Antibody Fv mutants against a PqqD family protein from Pseudomonadota

Target, PqqD family protein: MSFDRIRRAFADGRLTANPLDDGSGVVLDTAGERLLTMNATGMALVQAIEAGTTDEAALTEVLTSRFEVDQERALADLRQFVERLVEALN

Starting Fv, with each chain numbered sequentially: VH: QVQLVQSGAEVKKPGSSVKVSCKASGYSISDDDTHWVRQAPGQGLEWIGYIDARIGMIEYNQNFKDKATITADESTNTAYMELSSLRSEDTAFYFCARGHLSKGYWGQGTTVTVSS VL: DIQLTQSPSSLSASVGDRVTMSCKSSQSLYSSDKGKELLAWYQQKPGKAPKLLIYWADKLQSGVPSRFSGSGSGTDFTLTISSLQPEDIATYYCHQSYSVQTFGGGTKLEIK

Predicted complex (target, then binder):
Amino acid sequence: MSFDRIRRAFADGRLTANPLDDGSGVVLDTAGERLLTMNATGMALVQAIEAGTTDEAALTEVLTSRFEVDQERALADLRQFVERLVEALN
Amino acid sequence: QVQLVQSGAEVKKPGSSVKVSCKASGYSISDDDTHWVRQAPGQGLEWIGYIDARIGMIEYNQNFKDKATITADESTNTAYMELSSLRSEDTAFYFCARGHLSKGYWGQGTTVTVSS
Amino acid sequence: DIQLTQSPSSLSASVGDRVTMSCKSSQSLYSSDKGKELLAWYQQKPGKAPKLLIYWADKLQSGVPSRFSGSGSGTDFTLTISSLQPEDIATYYCHQSYSVQTFGGGTKLEIK
């Protein structure tokens, strides 16, 4: 599944995350030389995936518990995030 | 109905900057990426980068990371691309487009001419 | 980066002809996550934005005439116009969204 592909990429060091003081951050693809910037919402998902959370419902809850977003919007944000990170690994 | 309307043509001197706007209607720019594409006169198409305004995700083509700055303003439903340190080779048509390009919604294009 | 090589660079044909043009990718464009070939075809007329014709290699965009079709997989893709019309004079570009987005160099189509 796409979540496991992303988790393994962080575990293998293919992707590395560099958080900034304001909760935003940068994800670097060390093999593909790609760099993605993202806000605190995106970085919260990265940190949860690095910590081992790969379940869609659990990741959606990370967003709804930390930010003022409802479940429908959080799920949409998560799905766009996953799509962009999978594309970055290609 | 979906529409992207870009700001008008610009004539700029070398060393200056330009900011091109792309106003979306018929959808929220938070619901889909905005991409920027350039085409020098008589040349092919070149992808510049995108912004996902909802999560603030931005990626640039490496050739443009020191040239272009992509932003979005959700309150006006408008995406922006700023080009810095303009040179004559930056003379081109610049397009914005909705989503990954398979959705087929493009702005009308903005001509940027860099001339002394 | 993924290179897309289009051939021929220019092509001249008569109204009613079947026209084909090629796009070859330096690597596979198949996405296992989407189950799709992430290749698109665009038509561009002078002074206009590109117009999407085909996405996912073989899916016809809404409002595009059925004489246009796409085929191929992996690294080799073809755009076909089954019966060329005068309004089909344009440059045609392939595009990939598998990785860092790139366009082919284009095929310029003219009518004799």

All structures and outcomes here are model predictions, and none comes from an experiment.

The binder is changed by heavy-chain D33Q, with no net effect on predicted binding. Asp33, in CDR-H1, forms a salt bridge with Arg84 on a target helix, whereas the neutral Gln33 simply rests against that arginine. The charge pair appears dispensable, and the starting design remains the baseline.

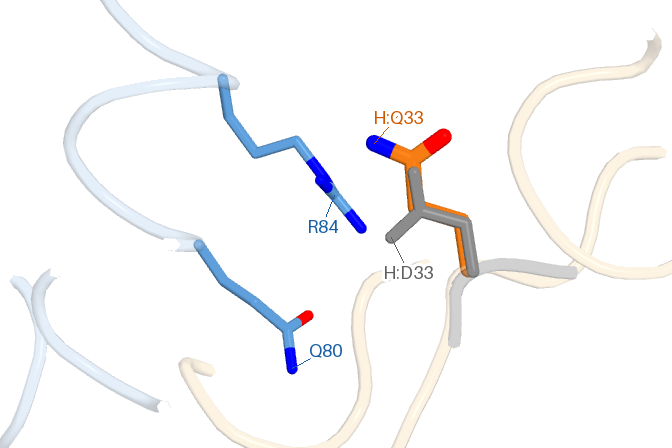
Heavy-chain D33Q near target Gln80 and Arg84, with the old side chain in gray, the new one in orange and target residues in blue. Only one of the repeated predictions is pictured each time, with dashes for its possible hydrogen bonds; the discussion ignores those that don't recur across predictions.

The heavy-chain D33F mutant's predicted affinity is lower than the baseline's. Phe33 also trades the salt bridge for nonpolar contact with target Arg84, but its neighbors shift. Heavy-chain Asp31 and Asp52 engage the arginine, while Tyr50 leaves it and Met57 loses target Leu36 and Met38. Since glutamine is tolerated, the bulky ring is a likelier cause than the missing charge.

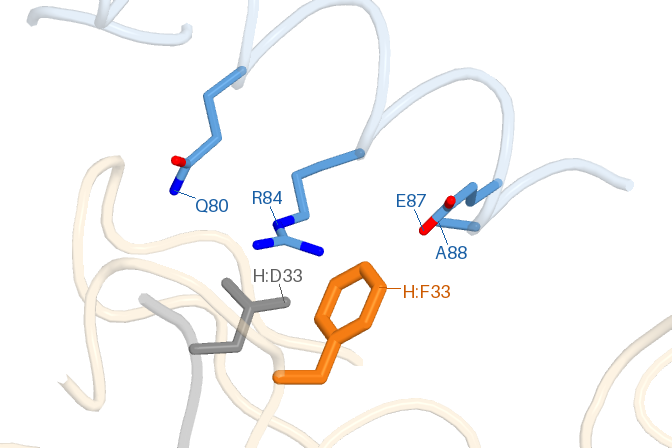
Heavy-chain D33F with target Gln80, Arg84, Glu87 and Ala88.

Computed against the baseline, heavy-chain H100N comes out about flat for binding. His100, in CDR-H3, only grazes target Glu83 and Arg84, and Asn100 makes no lasting contact. There seems to be little to lose here in this design, and the histidine stays.

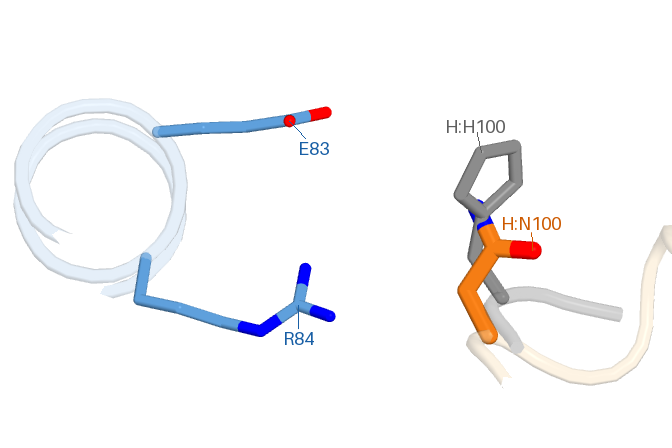
Heavy-chain H100N with target Glu83 and Arg84.

The binder bearing heavy-chain M57F is predicted to engage the target much more tightly than the baseline does. Met57, in CDR-H2, lies between Leu36 and Met38 of a target strand and Phe81 and Arg84 of the helix. Phe57 keeps these partners and also reaches Leu85, so the broad, rigid ring probably fills this largely hydrophobic pocket better.

Nearby, heavy-chain Asp52 gains a hydrogen bond to target Gln80 and a salt bridge with Arg84. Some contacts go, including the backbone-to-backbone hydrogen bond between heavy-chain Ile55 and target Asn39. This mutant becomes the baseline.

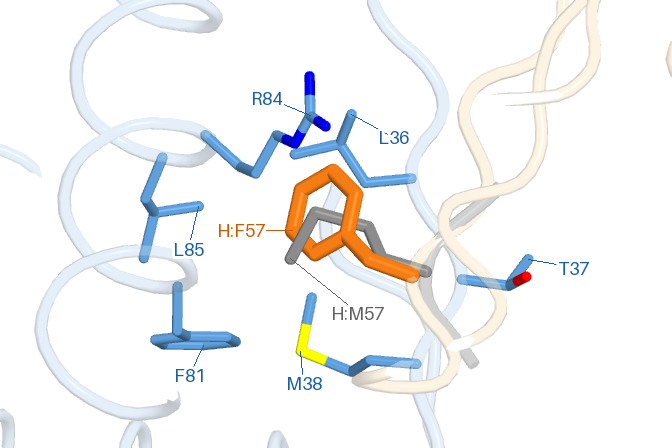
Heavy-chain M57F among target Leu36, Met38, Phe81, Arg84 and Leu85.

With heavy-chain F57M/light-chain E37N, modelled engagement with the target fades sharply. The restored methionine falls short of target Leu85, and heavy-chain Tyr60 loses its backbone hydrogen bond to target Leu35. Light-chain position 37, in CDR-L1, has no stable target contact as either residue. Undoing the phenylalanine is the likely cause, although the two mutations are not separated here.

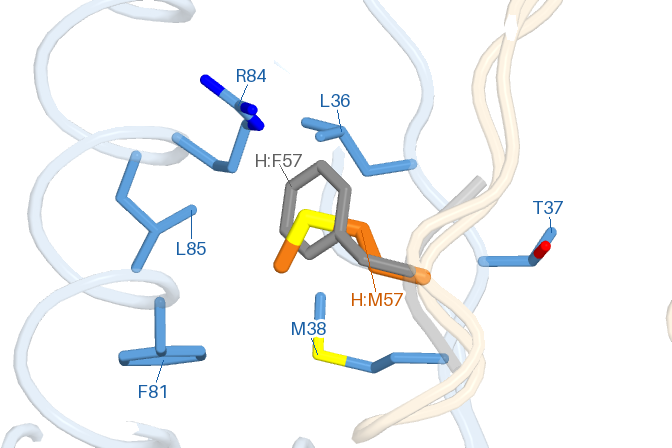
Heavy-chain F57M with target Leu36, Met38, Phe81, Arg84 and Leu85.

In predicted binding, the heavy-chain D52E mutant is severely impaired. Asp52, in CDR-H2, bonds to both target Gln80 and Arg84, while Glu52 only leans on Gln80. Heavy-chain Ile55 also slips off target Gln80 and Phe81. The charge is unchanged, so the extra methylene probably carries the carboxylate out of position and disturbs the loop.

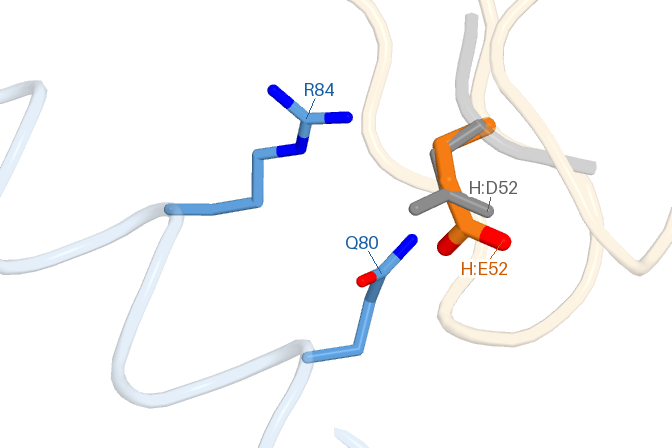
Heavy-chain D52E with target Gln80 and Arg84.

The binder is changed by heavy-chain E59F, and a large impairment of predicted binding follows. Glu59, in CDR-H2, pairs with target Arg34 and lies against Leu36. Phe59 touches both and reaches Ala88, but cannot form the salt bridge. Light-chain Asp33 and Lys34 also lose their salt bridges to target Arg5 and Glu87, respectively. Added hydrophobic contact apparently cannot make up for these charge pairs.

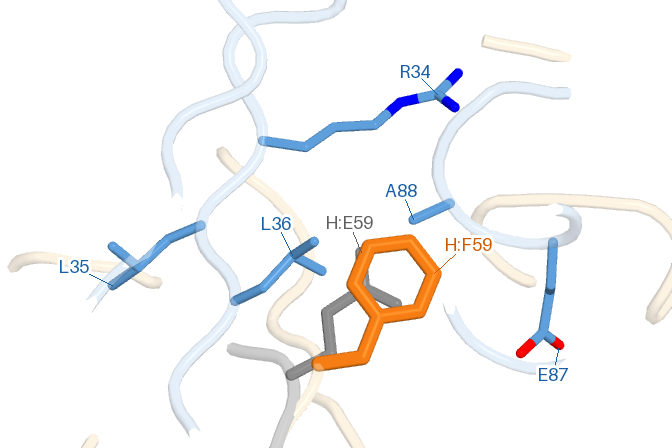
Heavy-chain E59F with target Arg34, Leu36, Glu87 and Ala88.

The computed affinity of the heavy-chain F57M/light-chain V100A mutant is far lower than the baseline's. Met57 misses target Phe81 and Leu85, and heavy-chain Asp52 lets go of Arg84. In CDR-L3, Val100 rests against target Arg34, whereas Ala100 instead makes a backbone hydrogen bond to Glu87. Losing the ring could explain the result, so the effect of the alanine alone is unknown.

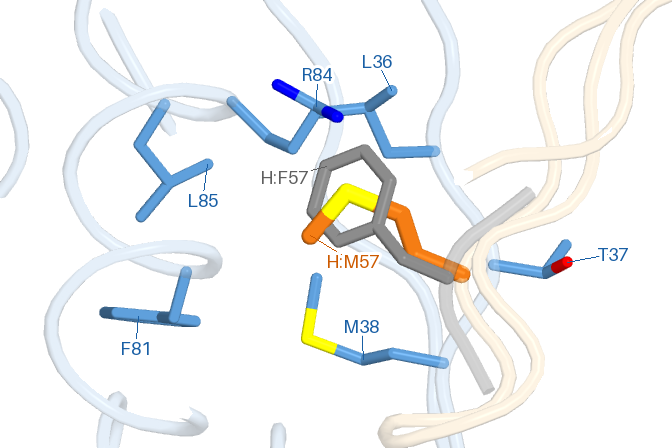
Heavy-chain F57M with target Leu36, Met38, Phe81, Arg84 and Leu85.

Computed against the baseline, heavy-chain F57E is strongly negative for binding. The mutant has no reliable modelled placement on the target, so its contacts cannot be read. Phe57 sits among target Leu36, Met38, Phe81 and Leu85, and burying a carboxylate there would probably be costly, even with Arg84 nearby.

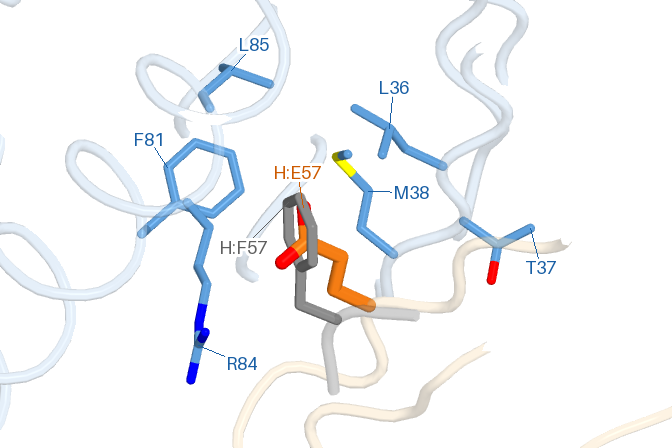
Heavy-chain F57E, laid onto the baseline's pose, with target Leu36, Met38, Phe81, Arg84 and Leu85.

The binder bearing light-chain Y98R is predicted to hold the target much less tightly than the baseline does. Tyr98, in CDR-L3, lies against Asn90 at the end of the target chain and hydrogen-bonds to it through the backbone. Arg98 makes a hydrogen bond to the Asn90 backbone but loses the close fit. Light-chain Asp33 also trades its salt bridge with target Arg5 for a hydrogen bond to Asn90. The flat ring may be what steadies this edge of the interface.

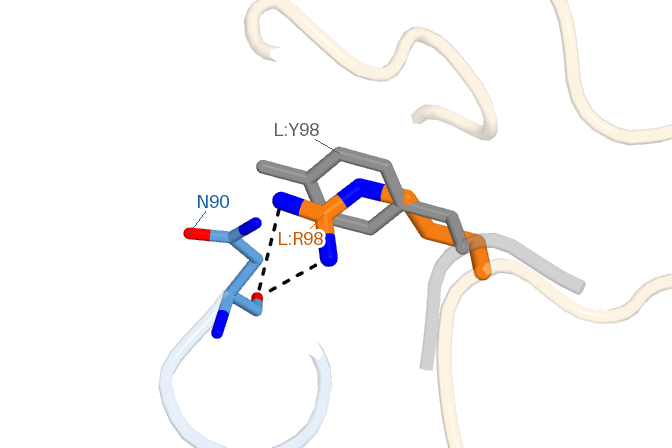
Light-chain Y98R with target Asn90.

With heavy-chain D52Q, predicted engagement falls steeply. Like glutamate, Gln52 touches target Gln80 but gives up both the hydrogen bond to it and the salt bridge with Arg84. Heavy-chain Phe57 loses target Leu85 as well. Charged or neutral, a longer side chain seems to fit this position poorly.

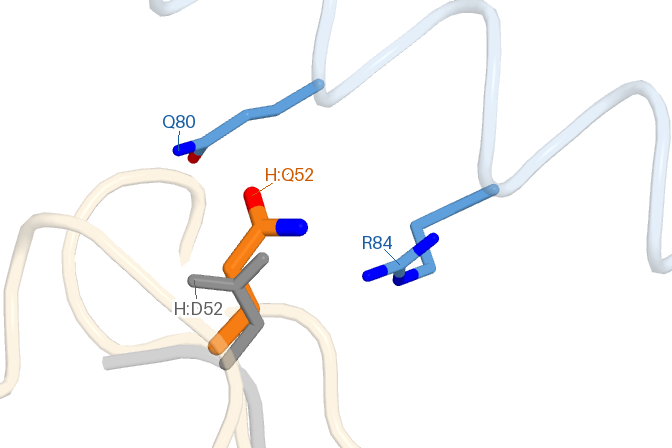
Heavy-chain D52Q with target Gln80 and Arg84.

In modelled binding, the heavy-chain E59S mutant is heavily impaired. Ser59 is too short to do more than brush target Arg34, Leu35 and Leu36, and the same light-chain salt bridges vanish as with phenylalanine. A large and a small replacement fare alike, which suggests that the charge pair with Arg34 matters and may help seat the light chain too.

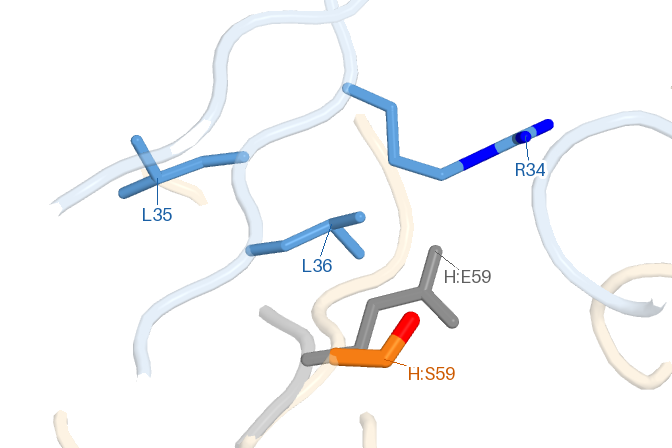
Heavy-chain E59S with target Arg34, Leu35 and Leu36.

The binder is changed by light-chain Y98D, and predicted binding suffers greatly. No dependable structure of the complex emerges, so there are no new contacts to explain the drop. With both a positive and a negative replacement faring badly, the loss of the tyrosine ring beside target Asn90 is a plausible common cause.

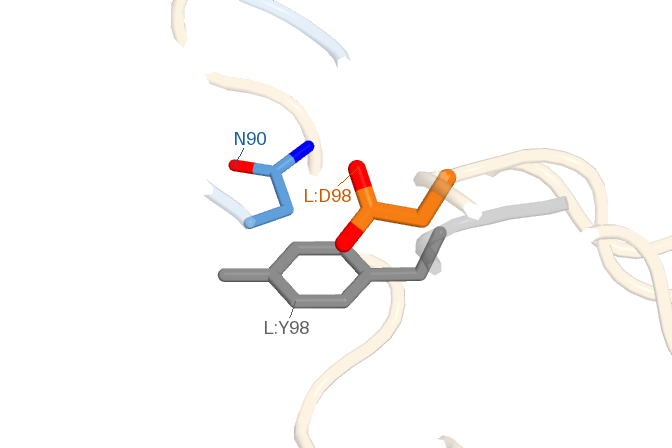
Light-chain Y98D, laid onto the baseline's pose, with target Asn90.

The heavy-chain Y50K mutant's expected affinity is far below the baseline's. Tyr50, in CDR-H2, lies against target Arg84. Lys50 finds a salt bridge with target Glu87, but it removes the ring and brings a positive charge close to the arginine. The repulsion and lost packing probably outweigh the new pair.

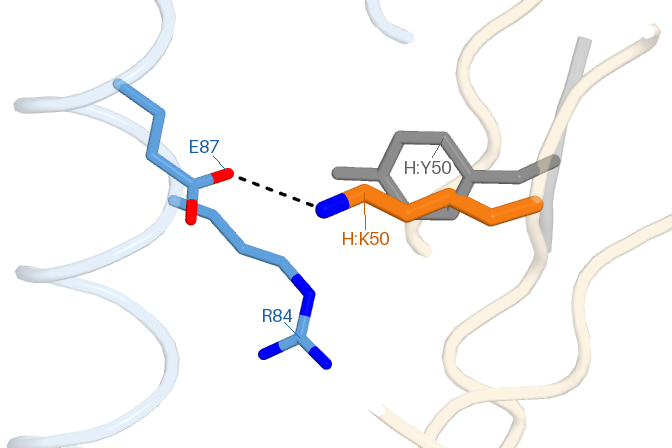
Heavy-chain Y50K with target Arg84 and Glu87.

Computed against the baseline, heavy-chain D33L/light-chain E37N is positive for binding. Leu33 gives up the salt bridge and only lightly touches target Arg84, while light-chain position 37 stays clear of the target before and after. These contacts do not explain the gain, and neither mutation is tested alone. Both are carried into the new baseline.

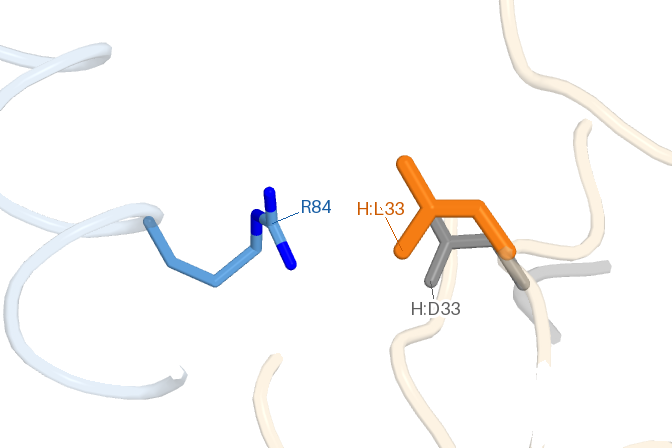
Heavy-chain D33L with target Arg84.

The binder bearing heavy-chain K103F is predicted to engage the target more tightly than the baseline does. Neither Lys103 nor Phe103, in CDR-H3, makes a persistent target contact. However, heavy-chain His100 now hydrogen-bonds to target Arg84 and Glu87 and sits against the glutamate. The effect is probably indirect, through the shape of the loop, and this mutant becomes the baseline.

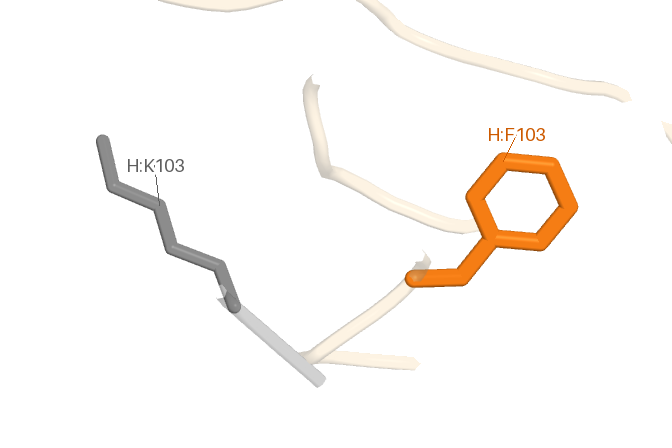
Heavy-chain K103F, with the old binder laid onto the new pose and no target residue close enough to draw.

With heavy-chain Y50F, predicted engagement holds roughly steady. Phe50 lies against target Arg84 just as the tyrosine does. Taken with the lysine mutant, this suggests that the uncharged ring matters and the hydroxyl adds little. The baseline keeps Tyr50.

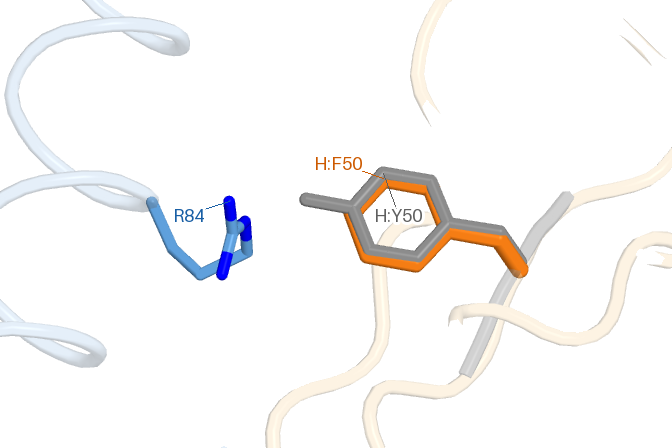
Heavy-chain Y50F with target Arg84.

In computed binding, the heavy-chain D52S mutant is impaired. Ser52 only skims target Gln80, losing the hydrogen bond to it and the salt bridge with Arg84, although heavy-chain His100 moves against the arginine. A short side chain alone does not seem to be enough, and aspartate appears to offer the needed combination of length and charge.

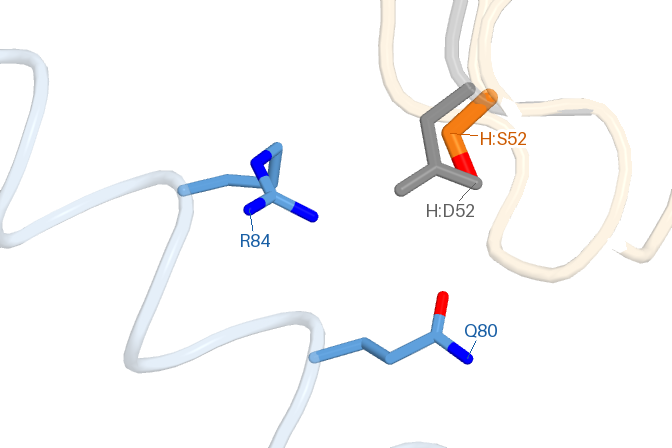
Heavy-chain D52S with target Gln80 and Arg84.

The best design overall carries heavy-chain D33L/M57F/K103F and light-chain E37N. Its predicted binding is far better than that of the starting Fv, and its interface is modelled with confidence.

Final Fv: VH: QVQLVQSGAEVKKPGSSVKVSCKASGYSISDDLTHWVRQAPGQGLEWIGYIDARIGFIEYNQNFKDKATITADESTNTAYMELSSLRSEDTAFYFCARGHLSFGYWGQGTTVTVSS VL: DIQLTQSPSSLSASVGDRVTMSCKSSQSLYSSDKGKNLLAWYQQKPGKAPKLLIYWADKLQSGVPSRFSGSGSGTDFTLTISSLQPEDIATYYCHQSYSVQTFGGGTKLEIK

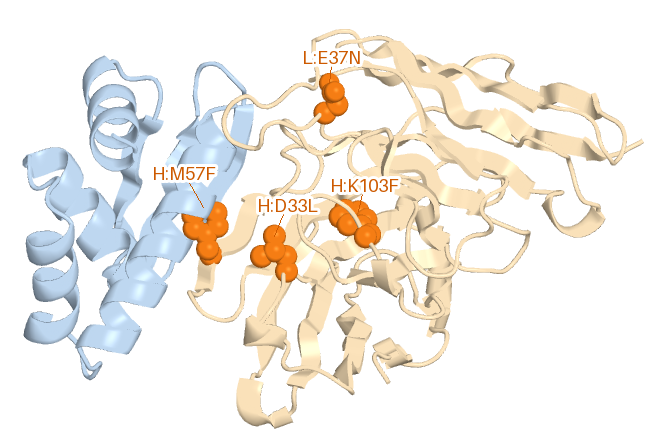
The final complex, with the target in pale blue, the binder in pale orange and the side chains that differ from the start as orange spheres.

The predictions favor a binder anchored by CDR-H2 between the target's strand and helix. Heavy-chain position 57 does best with phenylalanine, in the pocket of target Leu36, Met38, Phe81, Arg84 and Leu85. Around it, the target prefers aspartate at heavy-chain 52 for Gln80 and Arg84, an uncharged aromatic ring at 50 against Arg84, and glutamate at 59 for Arg34. Backbone hydrogen bonds from heavy-chain Ile58 and Tyr60 to target Thr37 and Leu35 run along the strand.

At the edge, the predictions favor tyrosine at light-chain 98 against target Asn90. The best design also keeps salt bridges from light-chain Asp33 to target Arg5 and from light-chain Lys34 to target Glu83 and Glu87, though neither position is mutated. Heavy-chain 33 needs no charge, and leucine there is favored in combination with light-chain Asn37. Phenylalanine at heavy-chain 103 seems to help from outside the interface, by bringing His100 to the target helix.

On the heavy chain, the predictions argue against methionine or glutamate at 57, a longer or neutral side chain at 52, a positive charge at 50, losing the acid at 59, and an aromatic ring at 33. On the light chain, they argue against replacing Tyr98 with a charged residue.